Side-chain replacements in an antibody against a Micromonospora VHL beta domain protein

The target was a von Hippel-Lindau disease tumour suppressor beta domain-containing protein from Micromonospora, or possibly one domain of it: MRSTGGGRSTYVDFVNARRERVVVYWLDWDGRRRQYRTLGPGESYRQQTYVGHPWVVTNDRGWALACFQPEPETRRAVVR

The starting binder was an antibody Fv, with a heavy chain (HC) and a light chain (LC): VH: EVQLVQSGAEVKKPGASVKVSCKASGYTFTKYDIHWVRQAPGQGLEWIGYIYPDDGDATYRRKFQGRVTMTADTSTSTVYMELSSLRSEDTAVYYCARADYYRPIFIPFAYWGQGTLVTVSS VL: DVQVTQSPSSLSASVGDRVTITCRSSQSLGESGNVQPLSWYLHKPGKAPQLLIYEASNRASGVPDRFSGSGSGTDFTLTISSLQPEDFATYYCQQTLSSPYTFGQGTKVEIK

Folding the sequences together gives this model.
Amino acid sequence: MRSTGGGRSTYVDFVNARRERVVVYWLDWDGRRRQYRTLGPGESYRQQTYVGHPWVVTNDRGWALACFQPEPETRRAVVR
Amino acid sequence: EVQLVQSGAEVKKPGASVKVSCKASGYTFTKYDIHWVRQAPGQGLEWIGYIYPDDGDATYRRKFQGRVTMTADTSTSTVYMELSSLRSEDTAVYYCARADYYRPIFIPFAYWGQGTLVTVSS
Amino acid sequence: DVQVTQSPSSLSASVGDRVTITCRSSQSLGESGNVQPLSWYLHKPGKAPQLLIYEASNRASGVPDRFSGSGSGTDFTLTISSLQPEDFATYYCQQTLSSPYTFGQGTKVEIK
């Protein structure tokens, strides 16, 4: 998956509901992972993004746990 | 080639409104936010807000909430920023700006209009 | 809101000098290794601002090699390795971690 074109500016509220650290990546125009944030257990943060810009959350080993597609409205992206 | 061309300078009295235009070309107008930034004399740059032209949705910095309105006309690829209840401290050069389409996801303003001087004086 | 503060407010330097401008954020923009949403602009009177650096350290297209950016977290630096006559301008940092996307107060660089 990769980011496509411009899109509506929006937010994703990433929530780490796991007991381990997770890493939040933006998938760029070429599908490469760009590291934006690390979240400890129970941590959350709000990420500005665009509709059409997919995100991947991994564990410390780089294993993908979830992929999130931003929506026009701010949504919570809970990683369990 | 991305271009943003703004309307000409304006002189207004306190209490009036001003509407500044920003005509975009060289890209798909509806797919990118347009931001507005101003600079008052002797001051730094101040972010005002942005509009998404496809649906007209806008976000304003709190200090401008209630006084600023942004609109878009997709038929002319033009964004408008209207500021009401003008005060002397609103005297500034107003810029429209767009982020670089390709990178980064955060909003660095790679493309700017030429600026519009708005003077508020009695 | 996230505030960014520049230092110094102004400076004078000679052609060929190395110039360093700092930008400090009121909140961390991310741990080292994360993308740092911090940009630098050059602004001359009568002209639109020009993007120099994005993501703290990446030069924008067409920006000369003498401009470099560094930093992470709360402390960021713009460096001009060898000041040229055309570098007379006011420089601004901007954070884009969260709205409102605030600018520093500016650093005026005068060439003598």
């Amino acid at each position: 998956m990769r980011s496509t074109g411009g899109g509506r500016s929006t937010y994703v509220d990433f929530v780490n509901a796991r007991r381990e650290r997770v890493v939040v990546y933006w998938l760029d125009w070429d599908g490469r992972r760009r590291q934006y944030r690390t979240l400890g257990p129970g941590e959350s943060y709000r990420q500005q993004t665009y509709v059409g810009h997919p995100w991947v959350v991994t564990n410390d080993r780089g294993w993908a746990l979830a992929c999130f597609q931003p929506e026009p409205e701010t949504r919570r992206a809970v990683v369990r | 080639e991305v271009q943003l061309v703004q309307s000409g300078a304006e002189v207004k009295k306190p209490g009036a409104s001003v509407k500044v235009s920003c005509k975009a070309s060289g890209y798909t107008f509806t797919k990118y936010d347009i931001h507005w930034v101003r600079q008052a004399p002797g001051q730094g740059l101040e972010w005002i807000g942005y509009i998404y032209p496809d649906d007209g949705d806008a976000t304003y910095r709190r200090k401008f909430q209630g006084r600023v309105t942004m609109t878009a006309d997709t038929s002319t690829s033009t964004v408008y920023m209207e500021l009401s209840s003008l005060r002397s401290e609103d005297t500034a050069v107003y810029y429209c700006a767009r982020a670089d389409y390709y990178r980064p996801i955060f909003i660095p303003f790679a493309y700017w209009g030429q600026g519009t001087l708005v003077t508020v004086s009695s | 809101d996230v505030q960014v503060t520049q230092s110094p407010s102004s400076l004078s330097a000679s052609v060929g000098d190395r110039v360093t401008i700092t930008c400090r954020s009121s909140q961390s923009l991310g741990e080292s290794g994360n993308v740092q949403p911090l940009s630098w602009y050059l602004h001359k009177p009568g002209k639109a601002p020009q993007l120099l650096i994005y993501e703290a350290s990446n030069r924008a297209s067409g920006v000369p090699d003498r401009f470099s950016g560094s930093g992470s977290g709360t402390d960021f630096t713009l460096t001009i390795s060898s000041l040229q006559p055309e570098d007379f301008a006011t420089y601004y940092c901007q954070q884009t971690l969260s709205s409102p996307y605030t600018f520093g107060q500016g650093t005026k660089v005068e060439i003598k």

The site combined target strands, carrying residues such as Q35, Y36 and T38, with loops that included G6, G7, R8 and W29. At the start, CDR-H2 gathered around target R8, CDR-H3 reached W29 and Y36, and CDR-L1 lay along the strand containing Q35. Binder residues are marked HC or LC, and numbering runs sequentially along each chain. Every structure and change in binding described here is a computational prediction, and none was observed in an experiment. Each design was compared with the reference, the best design up to that point, beginning with the starting antibody.

LC V35->F was predicted to underperform the reference. This CDR-L1 valine had rested against target R34 and Y36 while its backbone hydrogen-bonded to the backbone of Q35. With phenylalanine, the antibody could not be placed reliably on the target. A rigid ring may be hard to fit where the backbones run so close.

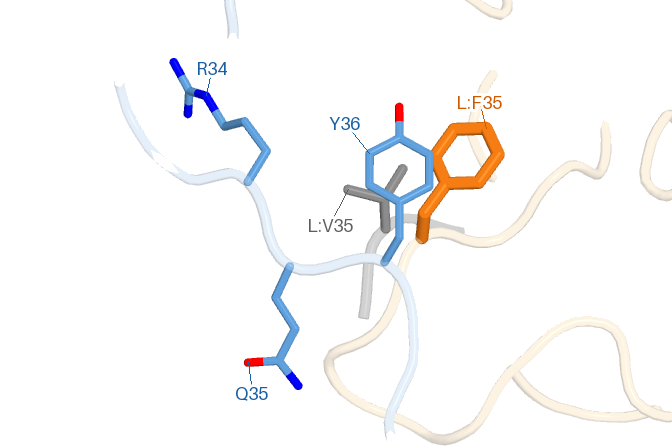
LC V35->F beside target R34, Q35 and Y36, with the old side chain in gray, the new one in orange and target residues in blue. These views use one predicted model apiece and draw its polar contacts as dashes; the text follows the consensus of the predictions, so the two can differ.

The LC N34->Y variant was computed to be detrimental. Also in CDR-L1, the asparagine had hydrogen-bonded to target Q35 and leaned on Y36. The tyrosine version gave no trustworthy binding arrangement, so its contacts are unknown, but a much larger side chain may have crowded a spot suited to a small polar one.

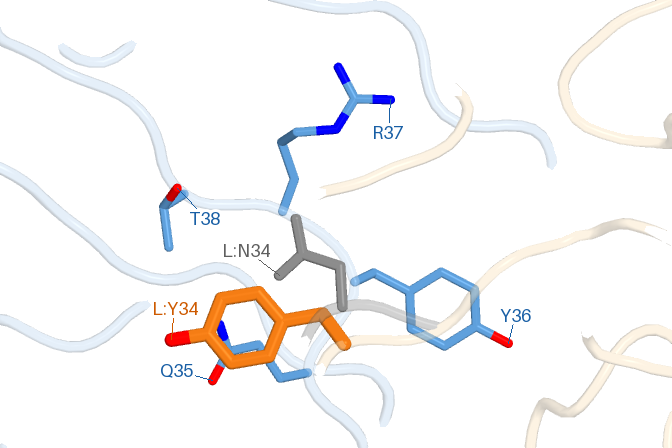
LC N34->Y with target Q35, Y36, R37 and T38.

Predicted binding after HC Y102->L and LC V35->M was about the same, and neither was kept. In CDR-H3, the tyrosine had only grazed target W29, whereas the leucine hydrogen-bonded to it through its backbone. The methionine preserved the backbone bond to target Q35 and the packing on Y36, but lost R34. Elsewhere, LC N34 reached target R37 and HC K31 left target G6. Flexible methionine seemed to fit where phenylalanine had not, although the paired replacements could have offset each other.

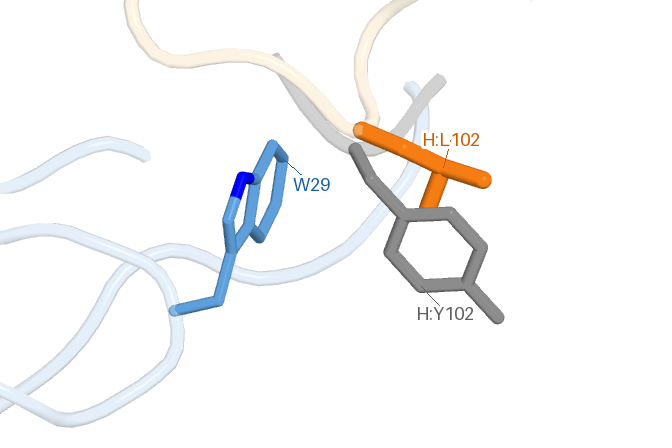
HC Y102->L beside target W29.

Together, LC G33->L and LC E55->Q were predicted to fall short of the reference. The CDR-L1 glycine had brushed target Q35, and the CDR-L2 glutamate had formed a salt bridge with target R34. The variant's placement was uncertain. Neutralizing the acid or losing glycine's backbone freedom could each have been responsible.

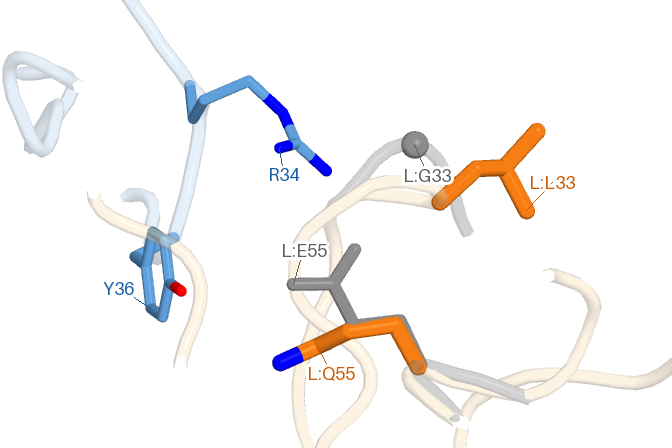
LC E55->Q and LC G33->L with target R34 and Y36.

For HC Y52->L with HC I105->R, the computed verdict was unfavorable. The CDR-H2 tyrosine had lain against target G7 and R8 and hydrogen-bonded to the R8 backbone, while the CDR-H3 isoleucine had packed against target Y36. No dependable complex emerged. Leucine has no side-chain hydrogen-bonding group, and arginine brings length and positive charge to an arginine-rich surface, so either might have hurt.

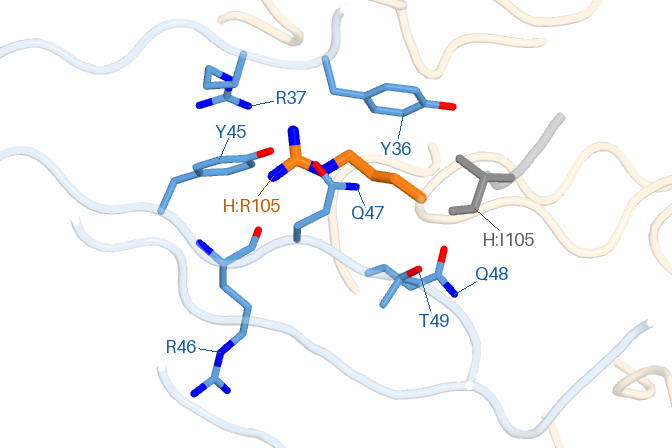
HC I105->R among target residues including Y36, R37, Q47 and Q48.

After HC K31->N, modelled binding was essentially unchanged, leaving the starting antibody as the reference. Lysine and asparagine both sat against target G6, suggesting that this CDR-H1 contact did not need a charge. HC R103 lost its contact with target W29 at no evident cost.

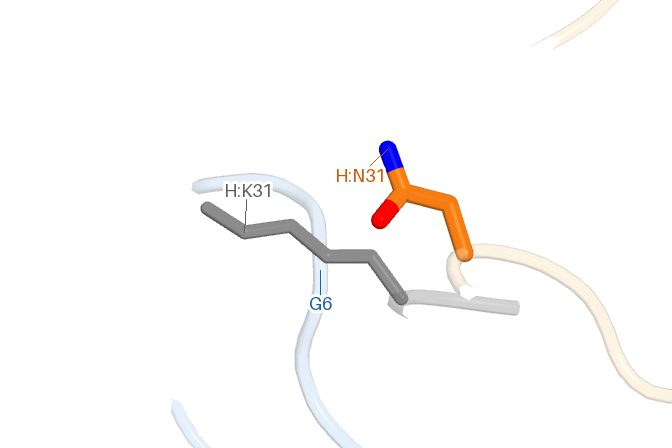
HC K31->N beside target G6.

HC Y50->F with HC I105->N was predicted to outperform the reference by a wide margin, and this design took its place. In CDR-H2, phenylalanine settled against target S9, which tyrosine had scarcely reached. In CDR-H3, asparagine kept isoleucine's packing on target Y36 and added a hydrogen bond to Q47, plus a bond from its backbone to Q48. A small amide plausibly suits a spot where an aromatic ring adjoins polar groups, though neither replacement was tried alone.

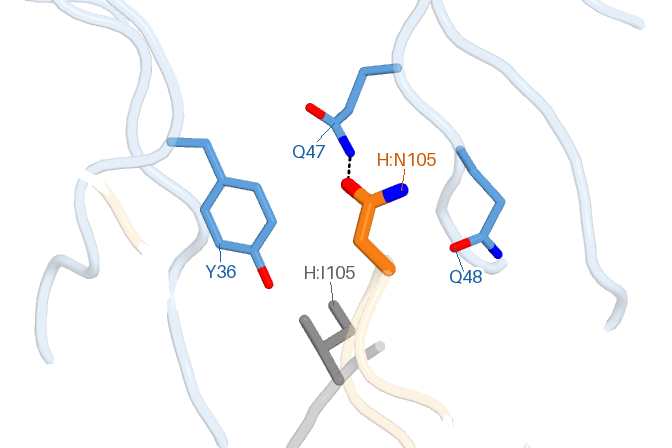
HC I105->N with target Y36, Q47 and Q48.

The HC D33->T variant was predicted to be harmful. The CDR-H1 aspartate had made only glancing contact with target S9 and Y50, and threonine held no lasting contact at all. Meanwhile, HC F50 came away from target S9 and HC Y52 from target G7. The aspartate may therefore have helped to position its neighbours.

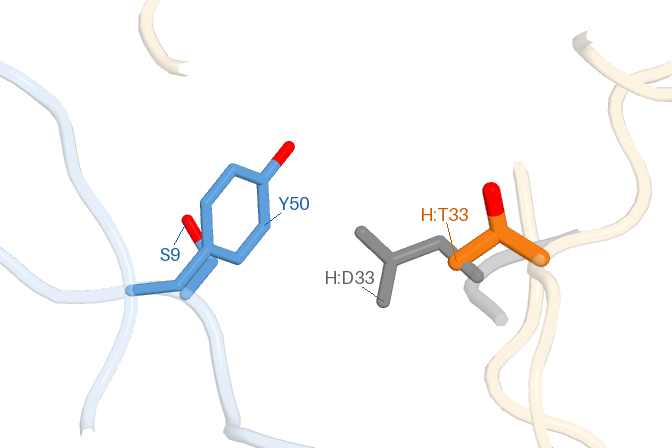
HC D33->T with target S9 and Y50.

Computed binding after HC P104->I was far weaker. This CDR-H3 proline had nestled among target W26, Y36, T49, Y50 and W55, with its backbone hydrogen-bonded to Y36. Isoleucine left no reliable picture of the complex. Hydrophobicity alone was apparently insufficient: proline's compact ring probably both fitted the aromatic pocket and held the loop in shape.

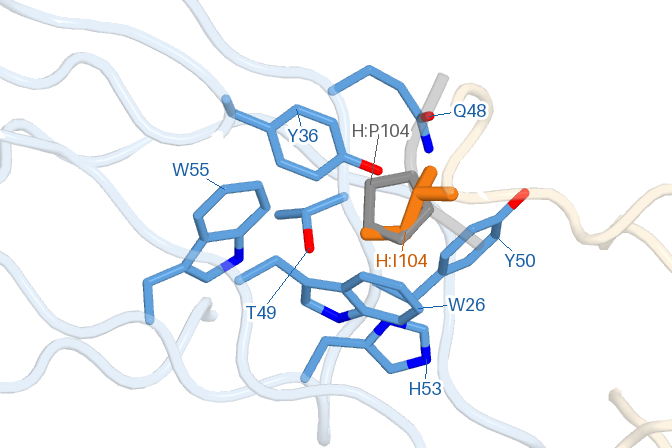
HC P104->I among target residues including W26, Y36, T49, Y50 and W55.

HC I107->P with LC S99->E was predicted to beat the reference, and both were carried forward. Neither old residue had consistently touched the target. The new CDR-H3 proline lay against target Y50, and the CDR-L3 glutamate hydrogen-bonded to target Y11. HC F106 also gained packing on target S9 and Q48 and a backbone hydrogen bond to Q48. Proline may have steadied the loop while glutamate reached farther than serine, but their contributions could not be separated.

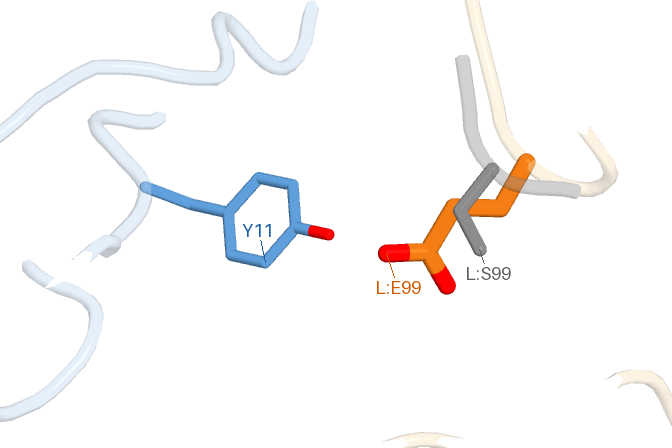
LC S99->E beside target Y11.

The variant combining HC D57->G and LC N34->S was computed to be roughly neutral and was not kept. Glycine gave up a CDR-H2 salt bridge with target R8 and hardly touched that residue, while HC D55 gained packing there. Serine retained the hydrogen bond to target Q35 and the packing on Y36, as might be expected of another small polar residue, but lost a bond to the Y36 backbone. New contacts from HC Y102 to target G7 and from LC E31 to the target T38 backbone may have helped offset the losses.

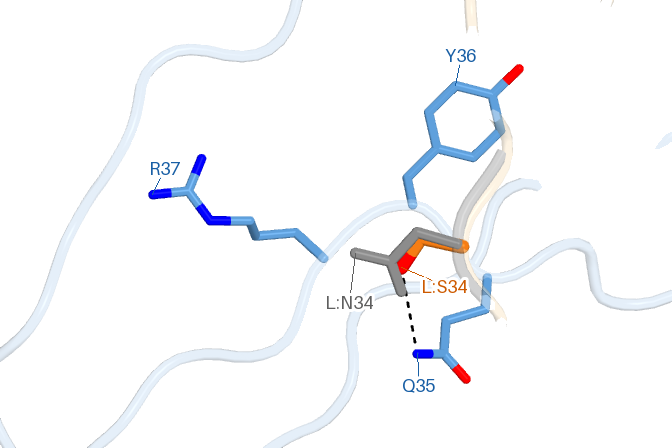
LC N34->S with target Q35, Y36 and R37.

With HC K31->V and LC L97->Y, predicted binding was weaker. The lysine had skimmed target G6 and G7, and valine skimmed only G7. In CDR-L3, tyrosine packed against and hydrogen-bonded to target R37, where leucine had made no stable contact. HC Y102 gained target G7, while HC R103 lost target W29. These contacts did not readily explain the decline.

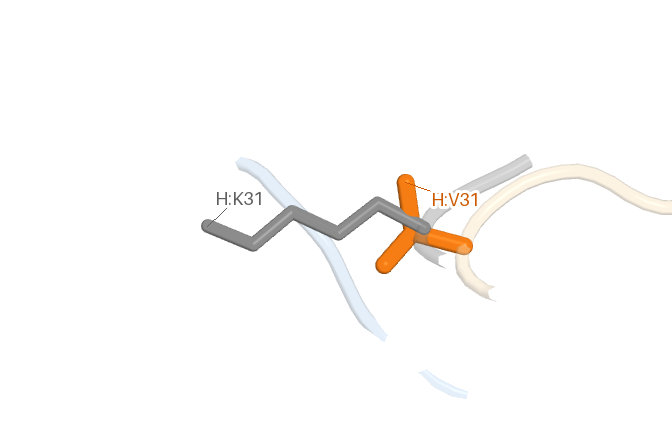
HC K31->V, with no target residue near enough to be drawn.

HC Y101->N was predicted to roughly match the reference, which stayed in place. Both side chains rested on target W29, so this CDR-H3 contact did not appear to require an aromatic ring.

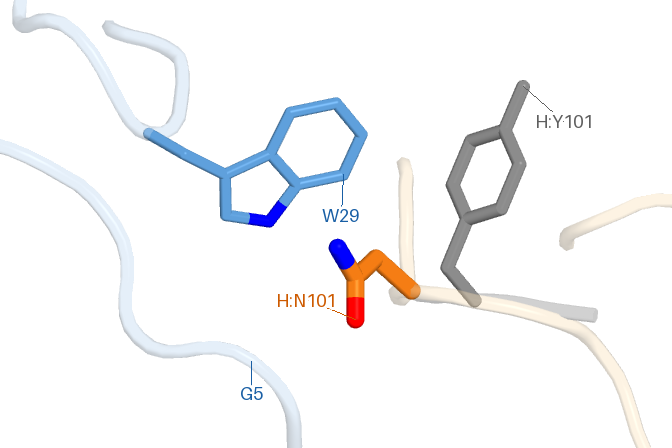
HC Y101->N with target G5 and W29.

The computed verdict on HC N105->G with HC P108->W was strongly detrimental. Glycine kept the backbone bond to target Q48 but lost asparagine's packing on Y36 and hydrogen bond to Q47. At HC position 108, also in CDR-H3, neither residue steadily engaged the target. The antibody shifted: HC R103 left target W29, and HC F106 gained target Y36 while losing S9 and its backbone bond to Q48. The missing amide, a loop disturbed by tryptophan, or both could account for the drop.

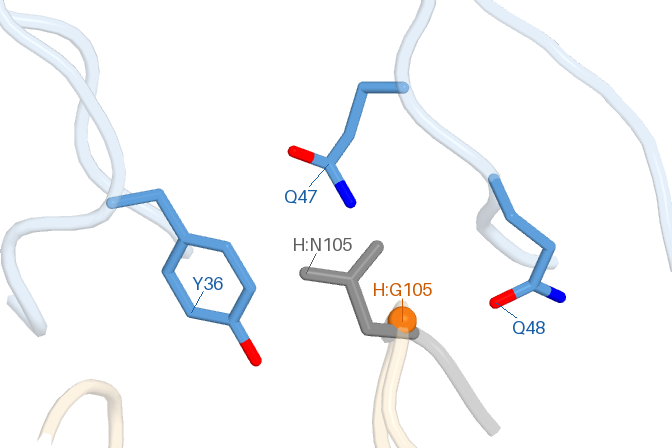
HC N105->G with target Y36, Q47 and Q48.

Predicted binding after HC Y102->D was stronger, and the replacement was kept. In the reference, the tyrosine had lain against target G6 and Y50, whereas aspartate sat against W29 in a shifted complex. HC R103 left target W26 and W29 to pack on Y50 and hydrogen-bond to the G7 backbone. HC N105 gained a hydrogen bond to target Y36, and HC P104 lost target W26. The benefit may have come from this rearrangement. Leucine had brought no gain here, albeit in a different background, so aspartate's short, charged side chain may have mattered beyond simply removing the ring.

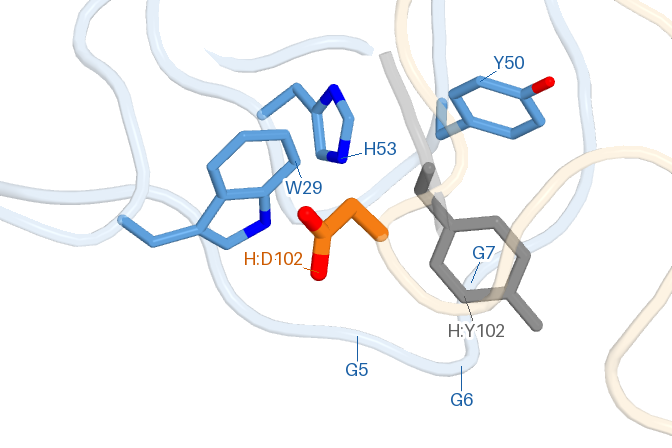
HC Y102->D among target residues including G6, G7, W29 and Y50.

That design was the best overall and was predicted to bind far better than the start. It carried HC Y50->F, HC Y102->D, HC I105->N, HC I107->P and LC S99->E.

Its sequence was: VH: EVQLVQSGAEVKKPGASVKVSCKASGYTFTKYDIHWVRQAPGQGLEWIGFIYPDDGDATYRRKFQGRVTMTADTSTSTVYMELSSLRSEDTAVYYCARADYDRPNFPPFAYWGQGTLVTVSS VL: DVQVTQSPSSLSASVGDRVTITCRSSQSLGESGNVQPLSWYLHKPGKAPQLLIYEASNRASGVPDRFSGSGSGTDFTLTISSLQPEDFATYYCQQTLSEPYTFGQGTKVEIK

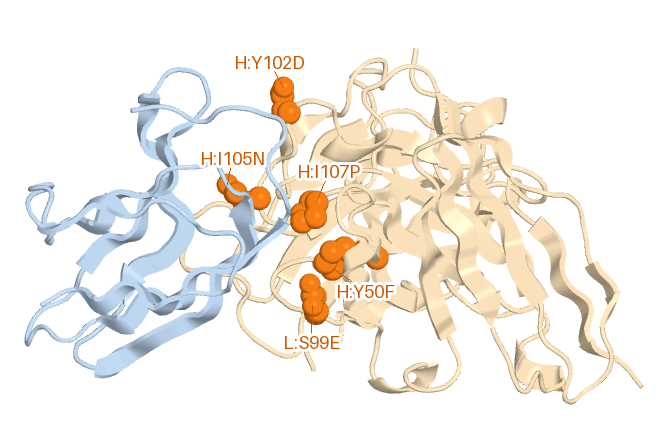
The whole final complex, with the target in pale blue, the binder in pale orange and side chains that differ from the start as orange spheres.

Against this target, the predictions favored a CDR-H3 that met the aromatic surface around Y36 with compact side chains and hydrogen bonds. Single replacements supported proline at HC 104 and aspartate at HC 102. Paired replacements supported asparagine at HC 105, which ended up hydrogen-bonded to target Y36, T49 and H53, along with phenylalanine at HC 50, proline at HC 107 and a glutamate at LC 99 reaching target Y11. HC R103 and HC F106 added packing and hydrogen bonds. Around that core, HC Y52 and the acidic HC D55 and HC D57 held target R8, while a small polar residue at LC 34 and a nonaromatic hydrophobic one at LC 35 suited the strand at target Q35.

The predictions tolerated asparagine at HC 31 and HC 101, and the loss of HC D57 in one pairing. They disfavored aromatic rings at LC 34 and LC 35, threonine in place of HC D33, and the pairs that removed HC Y52, LC E55 or LC L97. The largest predicted penalties came from exchanging HC P104 for isoleucine and from replacing HC N105 and HC P108 together, making that stretch of CDR-H3 the part most worth preserving.